# Mutating a minibinder against an archaeal PRC-barrel protein

The target is a PRC-barrel domain-containing protein from Archaea.

Target sequence: MSKAKVIAVAREKLFREGDVKGKYVIDAKGRIIGRVKGLVLSQDGKDFGILVTVEKDGIVVDDNLFIRSRDIRAISDVVLLDVIVDVTEVAEEKASE

Starting binder: SALRLAFLAEFRRRVAEMPPAERRERREELRELREFVRENPDPDEPAPPLSEQPSPGYPRPYVAARRPSSAAERREALAGFDRLADEMERILQ

A model of the two together, with the target as the first chain:
């Protein structure tokens, strides 16, 4: 039985939520877009990813951007994405709400 | 941008506190990341459906995540990552 083979596979880097939370997130263009807010699962448990607090010019523009695991290219000192994150600044109506 | 400056400043602080062995490990990890990115520049798969987003006609700022849509955009994306990785590598020296 090849127990040594199983042990070798178990040496890949694994990340818990505490290890990822707060890391800067880099989109596919190398732009720093924000930080990891936390890890999340979809309601059916079949999808996994991160929530990102997206900032632009010192302002939080989206506090719950969901990036699915399939769009995460790598996790290291940063979280690198496979996707470009665009902030579309249309005229924002001033809310009297 | 302000986030890029904040990230690099924080990264410099953390690297200054790293023992030499940890700094070497981080350099190796960055080299591996750069190699991984170059070997897997973009999947040939069709673009996935966009994340949930406001309607395009909705007059509010919103954030969209999408894959690069052309060879030129893919090259620009790799160049952007390479510039950031170059900065990180200099800090790790």
């Amino acid at each position: 039985m090849s127990k040594a083979k199983v042990i070798a596979v178990a040496r890949e880097k694994l990340f818990r939520e505490g290890d990822v939370k707060g890391k800067y997130v880099i989109d596919a263009k190398g732009r720093i877009i924000g930080r990891v807010k936390g890890l999340v699962l979809s309601q059916d448990g079949k999808d996994f990813g991160i929530l990102v607090t997206v900032e632009k010019d010192g302002i939080v523009v989206d506090d719950n951007l969901f990036i699915r695991s399939r769009d995460i290219r790598a996790i290291s000192d940063v979280v690198l994405l496979d996707v470009i994150v665009d902030v579309t600044e249309v005229a924002e109506e001033k809310a009297s709400e | 941008s302000a986030l890029r400056l904040a990230f690099l400043a924080e990264f410099r602080r953390r690297v200054a506190e790293m023992p030499p062995a940890e700094r070497r490990e981080r350099r190796e990890e960055l080299r591996e990341l750069r190699e991984f990115v170059r070997e897997n520049p973009d999947p040939d798969e069709p673009a996935p459906p966009l994340s949930e987003q406001p309607s395009p006609g909705y007059p509010r700022p919103y954030v969209a995540a999408r894959r690069p849509s052309s060879a030129a955009e893919r090259r620009e994306a790799l160049a952007g990552f390479d510039r950031l990785a170059d900065e990180m590598e200099r800090i790790l020296q």

All structures and binding outcomes here are computed predictions, untested by experiment.

## 1. F7Y+V37Y

Binder Phe7 rests against target Tyr24, Ile32 and Val78, and binder Val37 meets target Arg73. Is F7Y+V37Y a weaker or stronger partner?

Result: Apparently neither, by prediction, so the starting design remains the baseline. Both tyrosines keep those contacts. Tyr7 adds a hydrogen bond to target Asp77 and Tyr37 reaches target Leu80, without evident net benefit.

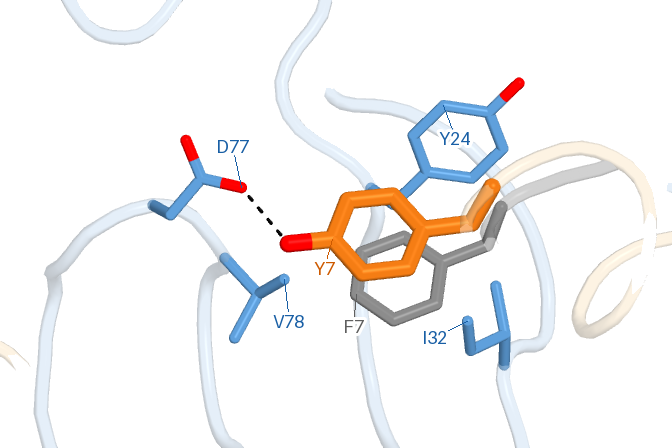
F7Y beside target Tyr24, Ile32, Asp77 and Val78, with the old side chain gray, the new orange and target residues blue. In every panel, a dashed line is a polar contact in that particular model; only those that persist from model to model count as bonds in the text.

## 2. A64E

Ala64, on the binder's strand, forms a backbone hydrogen bond with target Asp86. Does A64E at least match the baseline?

Result: Yes, predicted binding is similar, and the baseline stays. The bond persists, as expected of one that involves neither side chain.

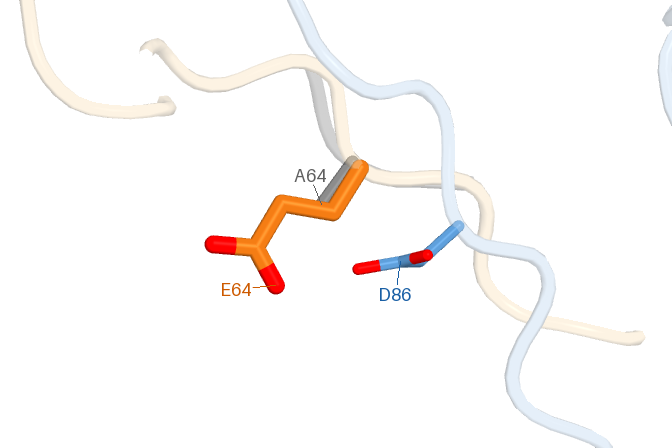
A64E beside target Asp86.

## 3. P41N

Pro41, in a binder loop, only grazes target Arg73. Would P41N leave binding unaffected?

Result: Yes, essentially, in the model, and it is not kept. Asparagine is equally peripheral, which probably explains the tolerance.

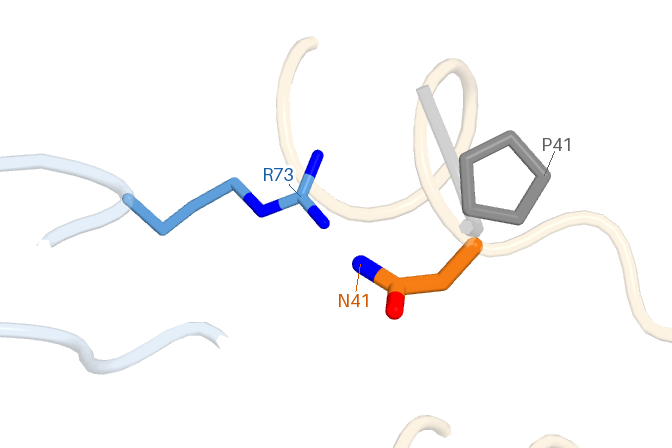
P41N near target Arg73.

## 4. A65V

Ala65, on the binder's strand, touches target Val83. Does A65V make a weaker or stronger partner?

Result: Stronger, the model suggests, and it becomes the baseline. Valine reaches target Leu65 and Ile67 as well as Val83. Its branched side chain suits a strand and probably fills this hydrophobic patch more fully.

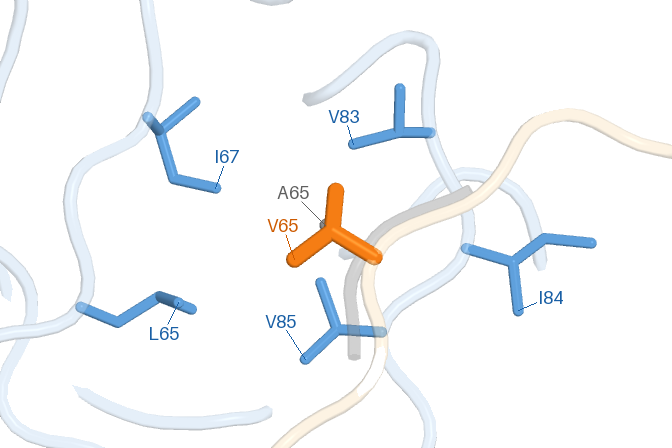
A65V among target Leu65, Ile67, Val83, Ile84 and Val85.

## 5. S51E

Binder loop residue Ser51 has no lasting contact with the target. Is S51E at least as good as the baseline?

Result: Yes, it is a predicted match, and is set aside. Glutamate finds no stable partner either.

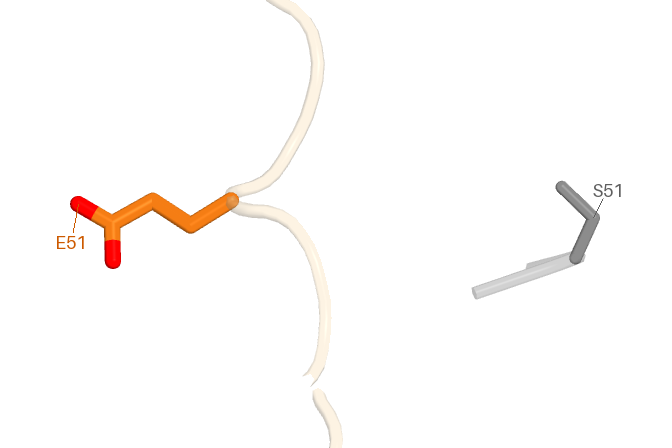
S51E, with the old binder overlaid on the new pose and no target residue close enough to draw.

## 6. E29P

Glu29, in the binder's second helix, forms a salt bridge with target Lys13. Is it true that E29P leaves binding unaffected?

Result: No, binding is predicted to drop, so the baseline holds. Proline loses the bridge and only brushes target Ser76. Lacking a backbone amide hydrogen, it probably also unsettles the helix.

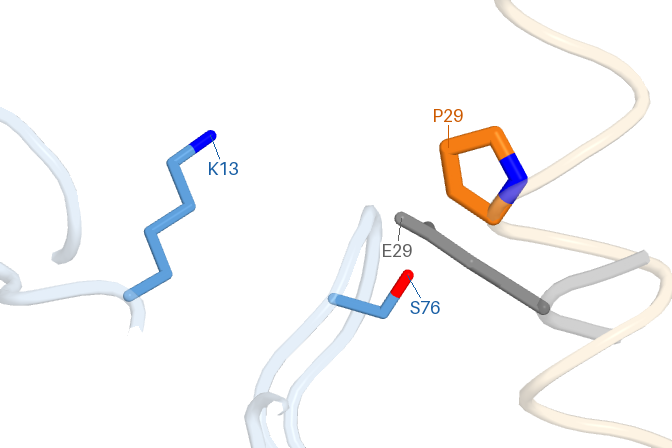
E29P near target Lys13 and Ser76.

## 7. R67L

Binder Arg67, just past the strand, pairs with target Asp71 and leans on target Val83. Is R67L a weaker or stronger partner?

Result: Weaker, by prediction, and it is discarded. Leucine merely skims target Asp82, Val83 and Ile84, apparently too little to replace the salt bridge.

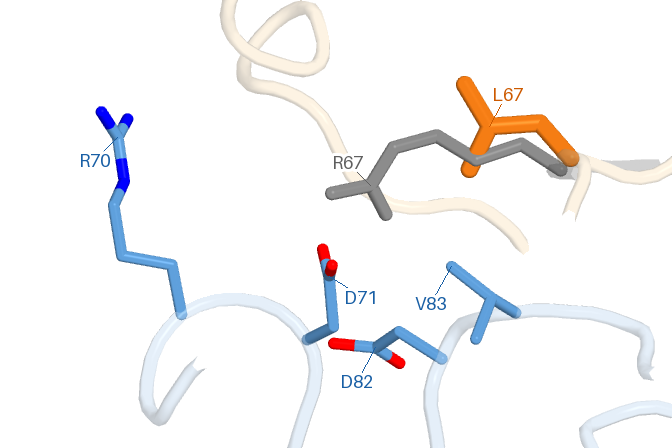
R67L with target Arg70, Asp71, Asp82 and Val83.

## 8. L3R

Leu3, in the binder's first helix, nestles against target Tyr24, Ile32, Ile33 and Glu55. Does L3R measure up to the baseline?

Result: No, it is predicted to fall short and is dropped. The modeled pose is too uncertain to assign new contacts, though a charge plausibly suits this largely hydrophobic patch poorly.

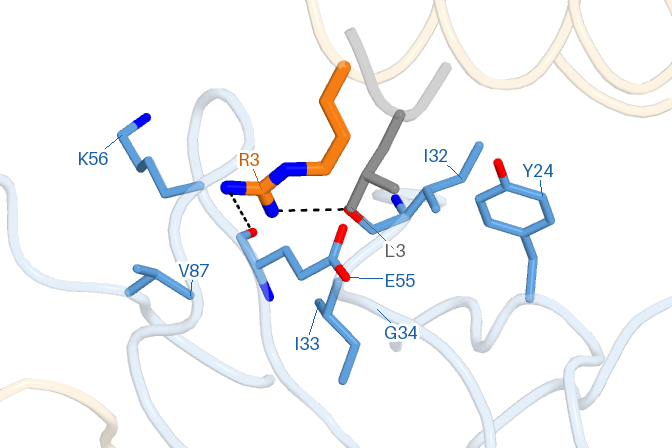
L3R with target residues including Tyr24, Ile32, Ile33 and Glu55.

## 9. V63F

Val63, on the binder's strand, lies against target Asp62 and Leu65. Would V63F leave binding unchanged?

Result: No, predicted binding falls, and valine stays. The ring meets target Val61, Asp62, Val85 and Val87 but leaves Leu65, suggesting that it is too bulky to sit where valine does.

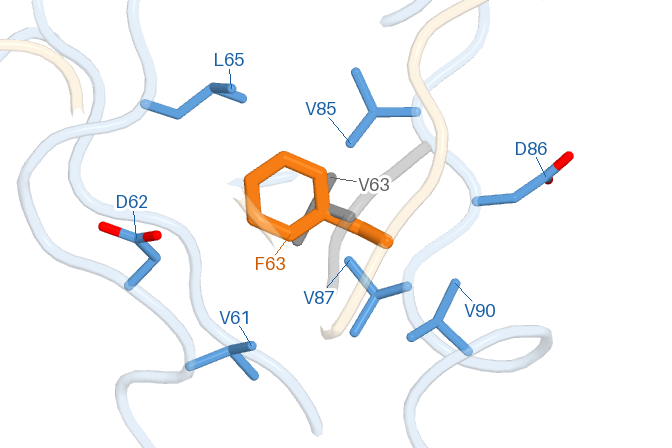
V63F with target residues including Val61, Asp62, Leu65, Val85 and Val87.

## 10. E29F+N40K

Binder Glu29 pairs with target Lys13, and binder loop residue Asn40 has a backbone hydrogen bond to target Arg73. Is E29F+N40K a weaker or stronger partner?

Result: Stronger, it appears from the model, and both mutations join the baseline. Phe29 trades the salt bridge for contact with target Ser76, while Lys40 has no consistent partner here. The ring's packing may help, but neither mutation can be credited alone.

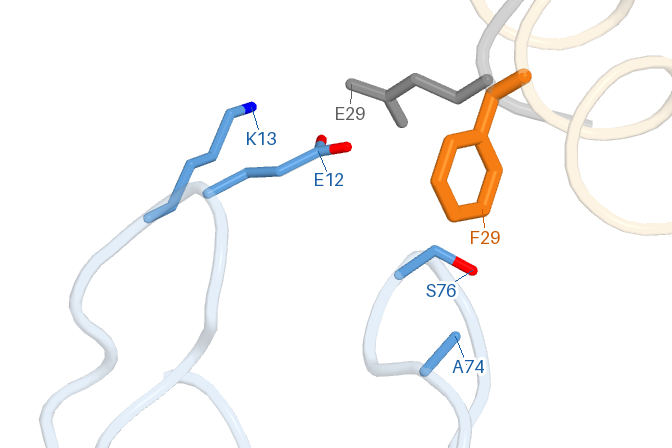
E29F near target Glu12, Lys13, Ala74 and Ser76.

## 11. G80N+F81R

In the binder's third helix, Gly80 lightly touches target Lys29 and Gly30, and Phe81 sits against target Leu80. Does G80N+F81R at least equal the baseline?

Result: No, it falls far short in the prediction and is rejected. Asn80 meets target Gly30 and hydrogen-bonds to the backbone of target Lys29, while Arg81 loses the contact with target Leu80. Crowding, lost hydrophobic packing or both could be responsible.

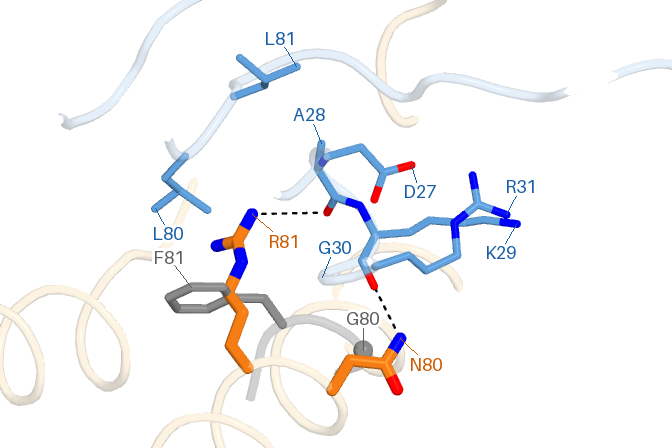
G80N+F81R with target residues including Ala28, Lys29, Gly30, Leu80 and Leu81.

## 12. A64E

In the current baseline, binder Ala64 still bonds to target Asp86 through the backbone. Would A64E leave binding unaffected here?

Result: Yes, essentially no change is predicted, and alanine remains. Glutamate preserves the bond and adds no contact.

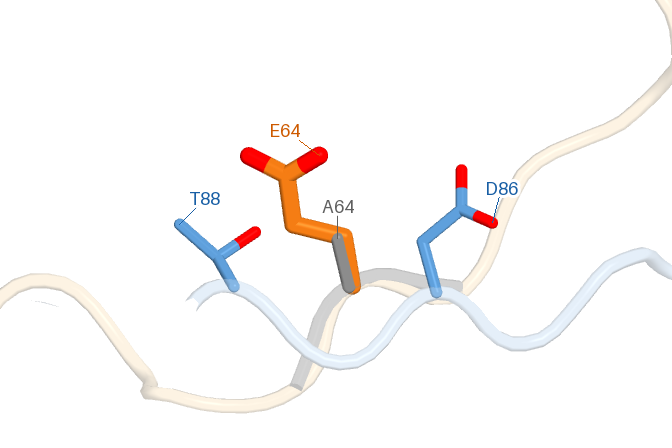
A64E beside target Asp86 and Thr88.

## 13. F36E

Phe36, in the binder's second helix, rests on target Arg73. Does F36E give a weaker or stronger partner?

Result: Far stronger, by prediction, making it the new baseline. Glutamate keeps the packing and adds a salt bridge to Arg73, while binder Leu33 gains contact with target Arg73 and Ala74. Complementing the arginine's charge likely seats this helix better.

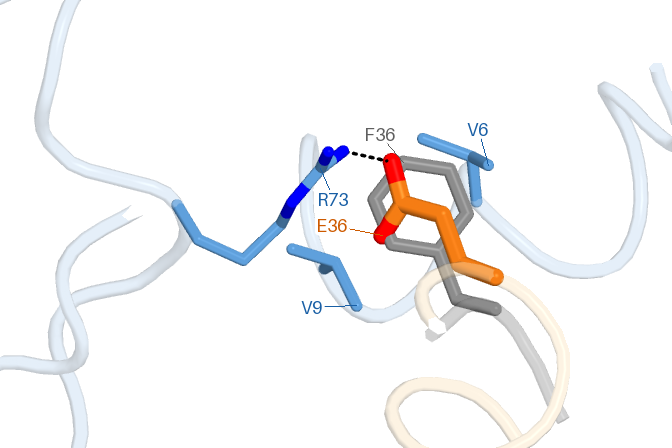
F36E with target Val6, Val9 and Arg73.

## 14. L50Y

Binder loop residue Leu50 makes no persistent contact with the target. Does L50Y hold its own against the baseline?

Result: Yes, it is predicted to match it, and is not adopted. Tyrosine reaches target Arg68 and Arg70, but touching these flexible side chains may be worth little.

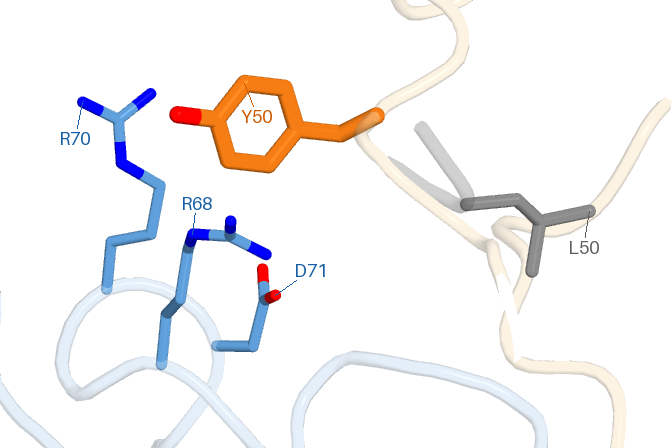
L50Y near target Arg68, Arg70 and Asp71, with the old binder overlaid on the new pose.

## 15. G80L

Binder Gly80 just reaches the target loop at Lys29 and Gly30. Is it true that G80L leaves binding unaffected?

Result: No, predicted binding drops sharply, so glycine stays. Leucine presses on target Gly30 and Arg31, while binder Leu33 loses target Arg73 and Ala74, and binder Val65 loses target Ile67. A larger side chain here probably shifts the binder, which would also fit G80N+F81R.

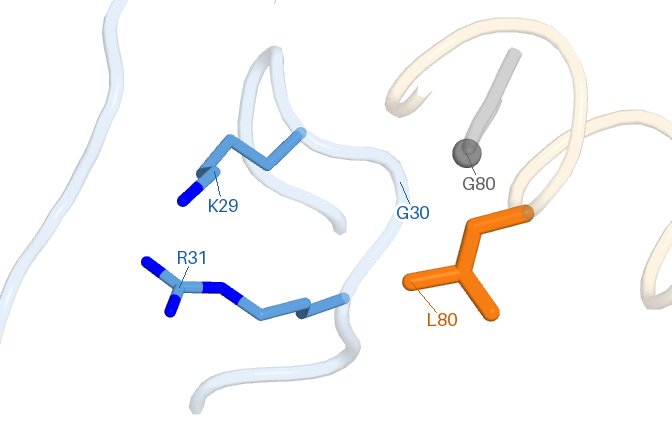
G80L beside target Lys29, Gly30 and Arg31.

## 16. A64E

With F36E in place, binder Ala64 retains its backbone bond to target Asp86. Is A64E now a weaker or stronger partner?

Result: Apparently neither, in the model, and the baseline stands. The bond survives, and glutamate lies near the like charge of Asp86 at no evident cost.

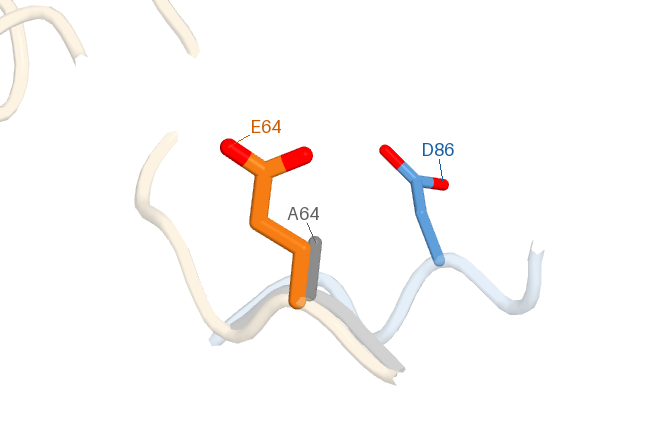
A64E next to target Asp86.

## 17. S51E

Binder Ser51 still lacks a regular partner on the target. Does S51E at least match this baseline?

Result: Yes, predicted binding is level, and serine is retained. Glutamate also forms no lasting contact, the likely reason it matters so little.

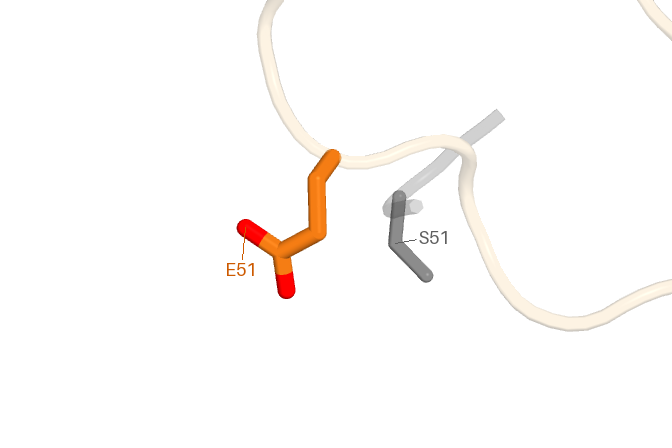
S51E, with no target residue near enough to show.

## What this target wants from a binder

The best design carries E29F+F36E+N40K+A65V and is predicted to bind far better than the start, with a confidently modeled interface.

Final binder: SALRLAFLAEFRRRVAEMPPAERRERREFLRELREEVREKPDPDEPAPPLSEQPSPGYPRPYVAVRRPSSAAERREALAGFDRLADEMERILQ

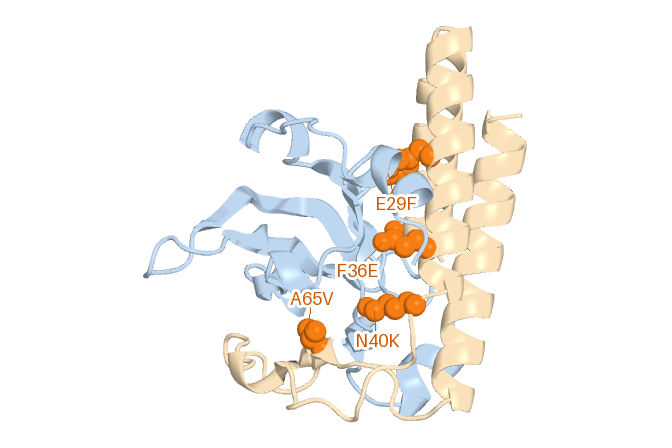
The final complex, with the target pale blue, the binder pale orange and side chains that differ from the start as orange spheres.

The predictions favor a binder strand whose residues 62, 64 and 66 pair through the backbone with target Thr88, Asp86 and Ile84. Valines at binder positions 63 and 65 suit the hydrophobic patch around target Leu65, and binder Arg67 supplies a positive charge for target Asp71.

On the binder's helices, they favor hydrophobic Leu3 and an aromatic residue at 7 against target Ile32, tiny Gly80 beside target Gly30, and Phe81 against target Leu80. The largest predicted gain comes from an acidic side chain at 36 facing target Arg73. Binder Phe29 and Lys40 are supported only as a pair, with Lys40 bridging to target Asp82 in the final model.

The models disfavor arginine at binder position 3, proline at 29, phenylalanine at 63, leucine at 67 and bulk at 80. The substitutions tried at 41, 50, 51 and 64 make little predicted difference.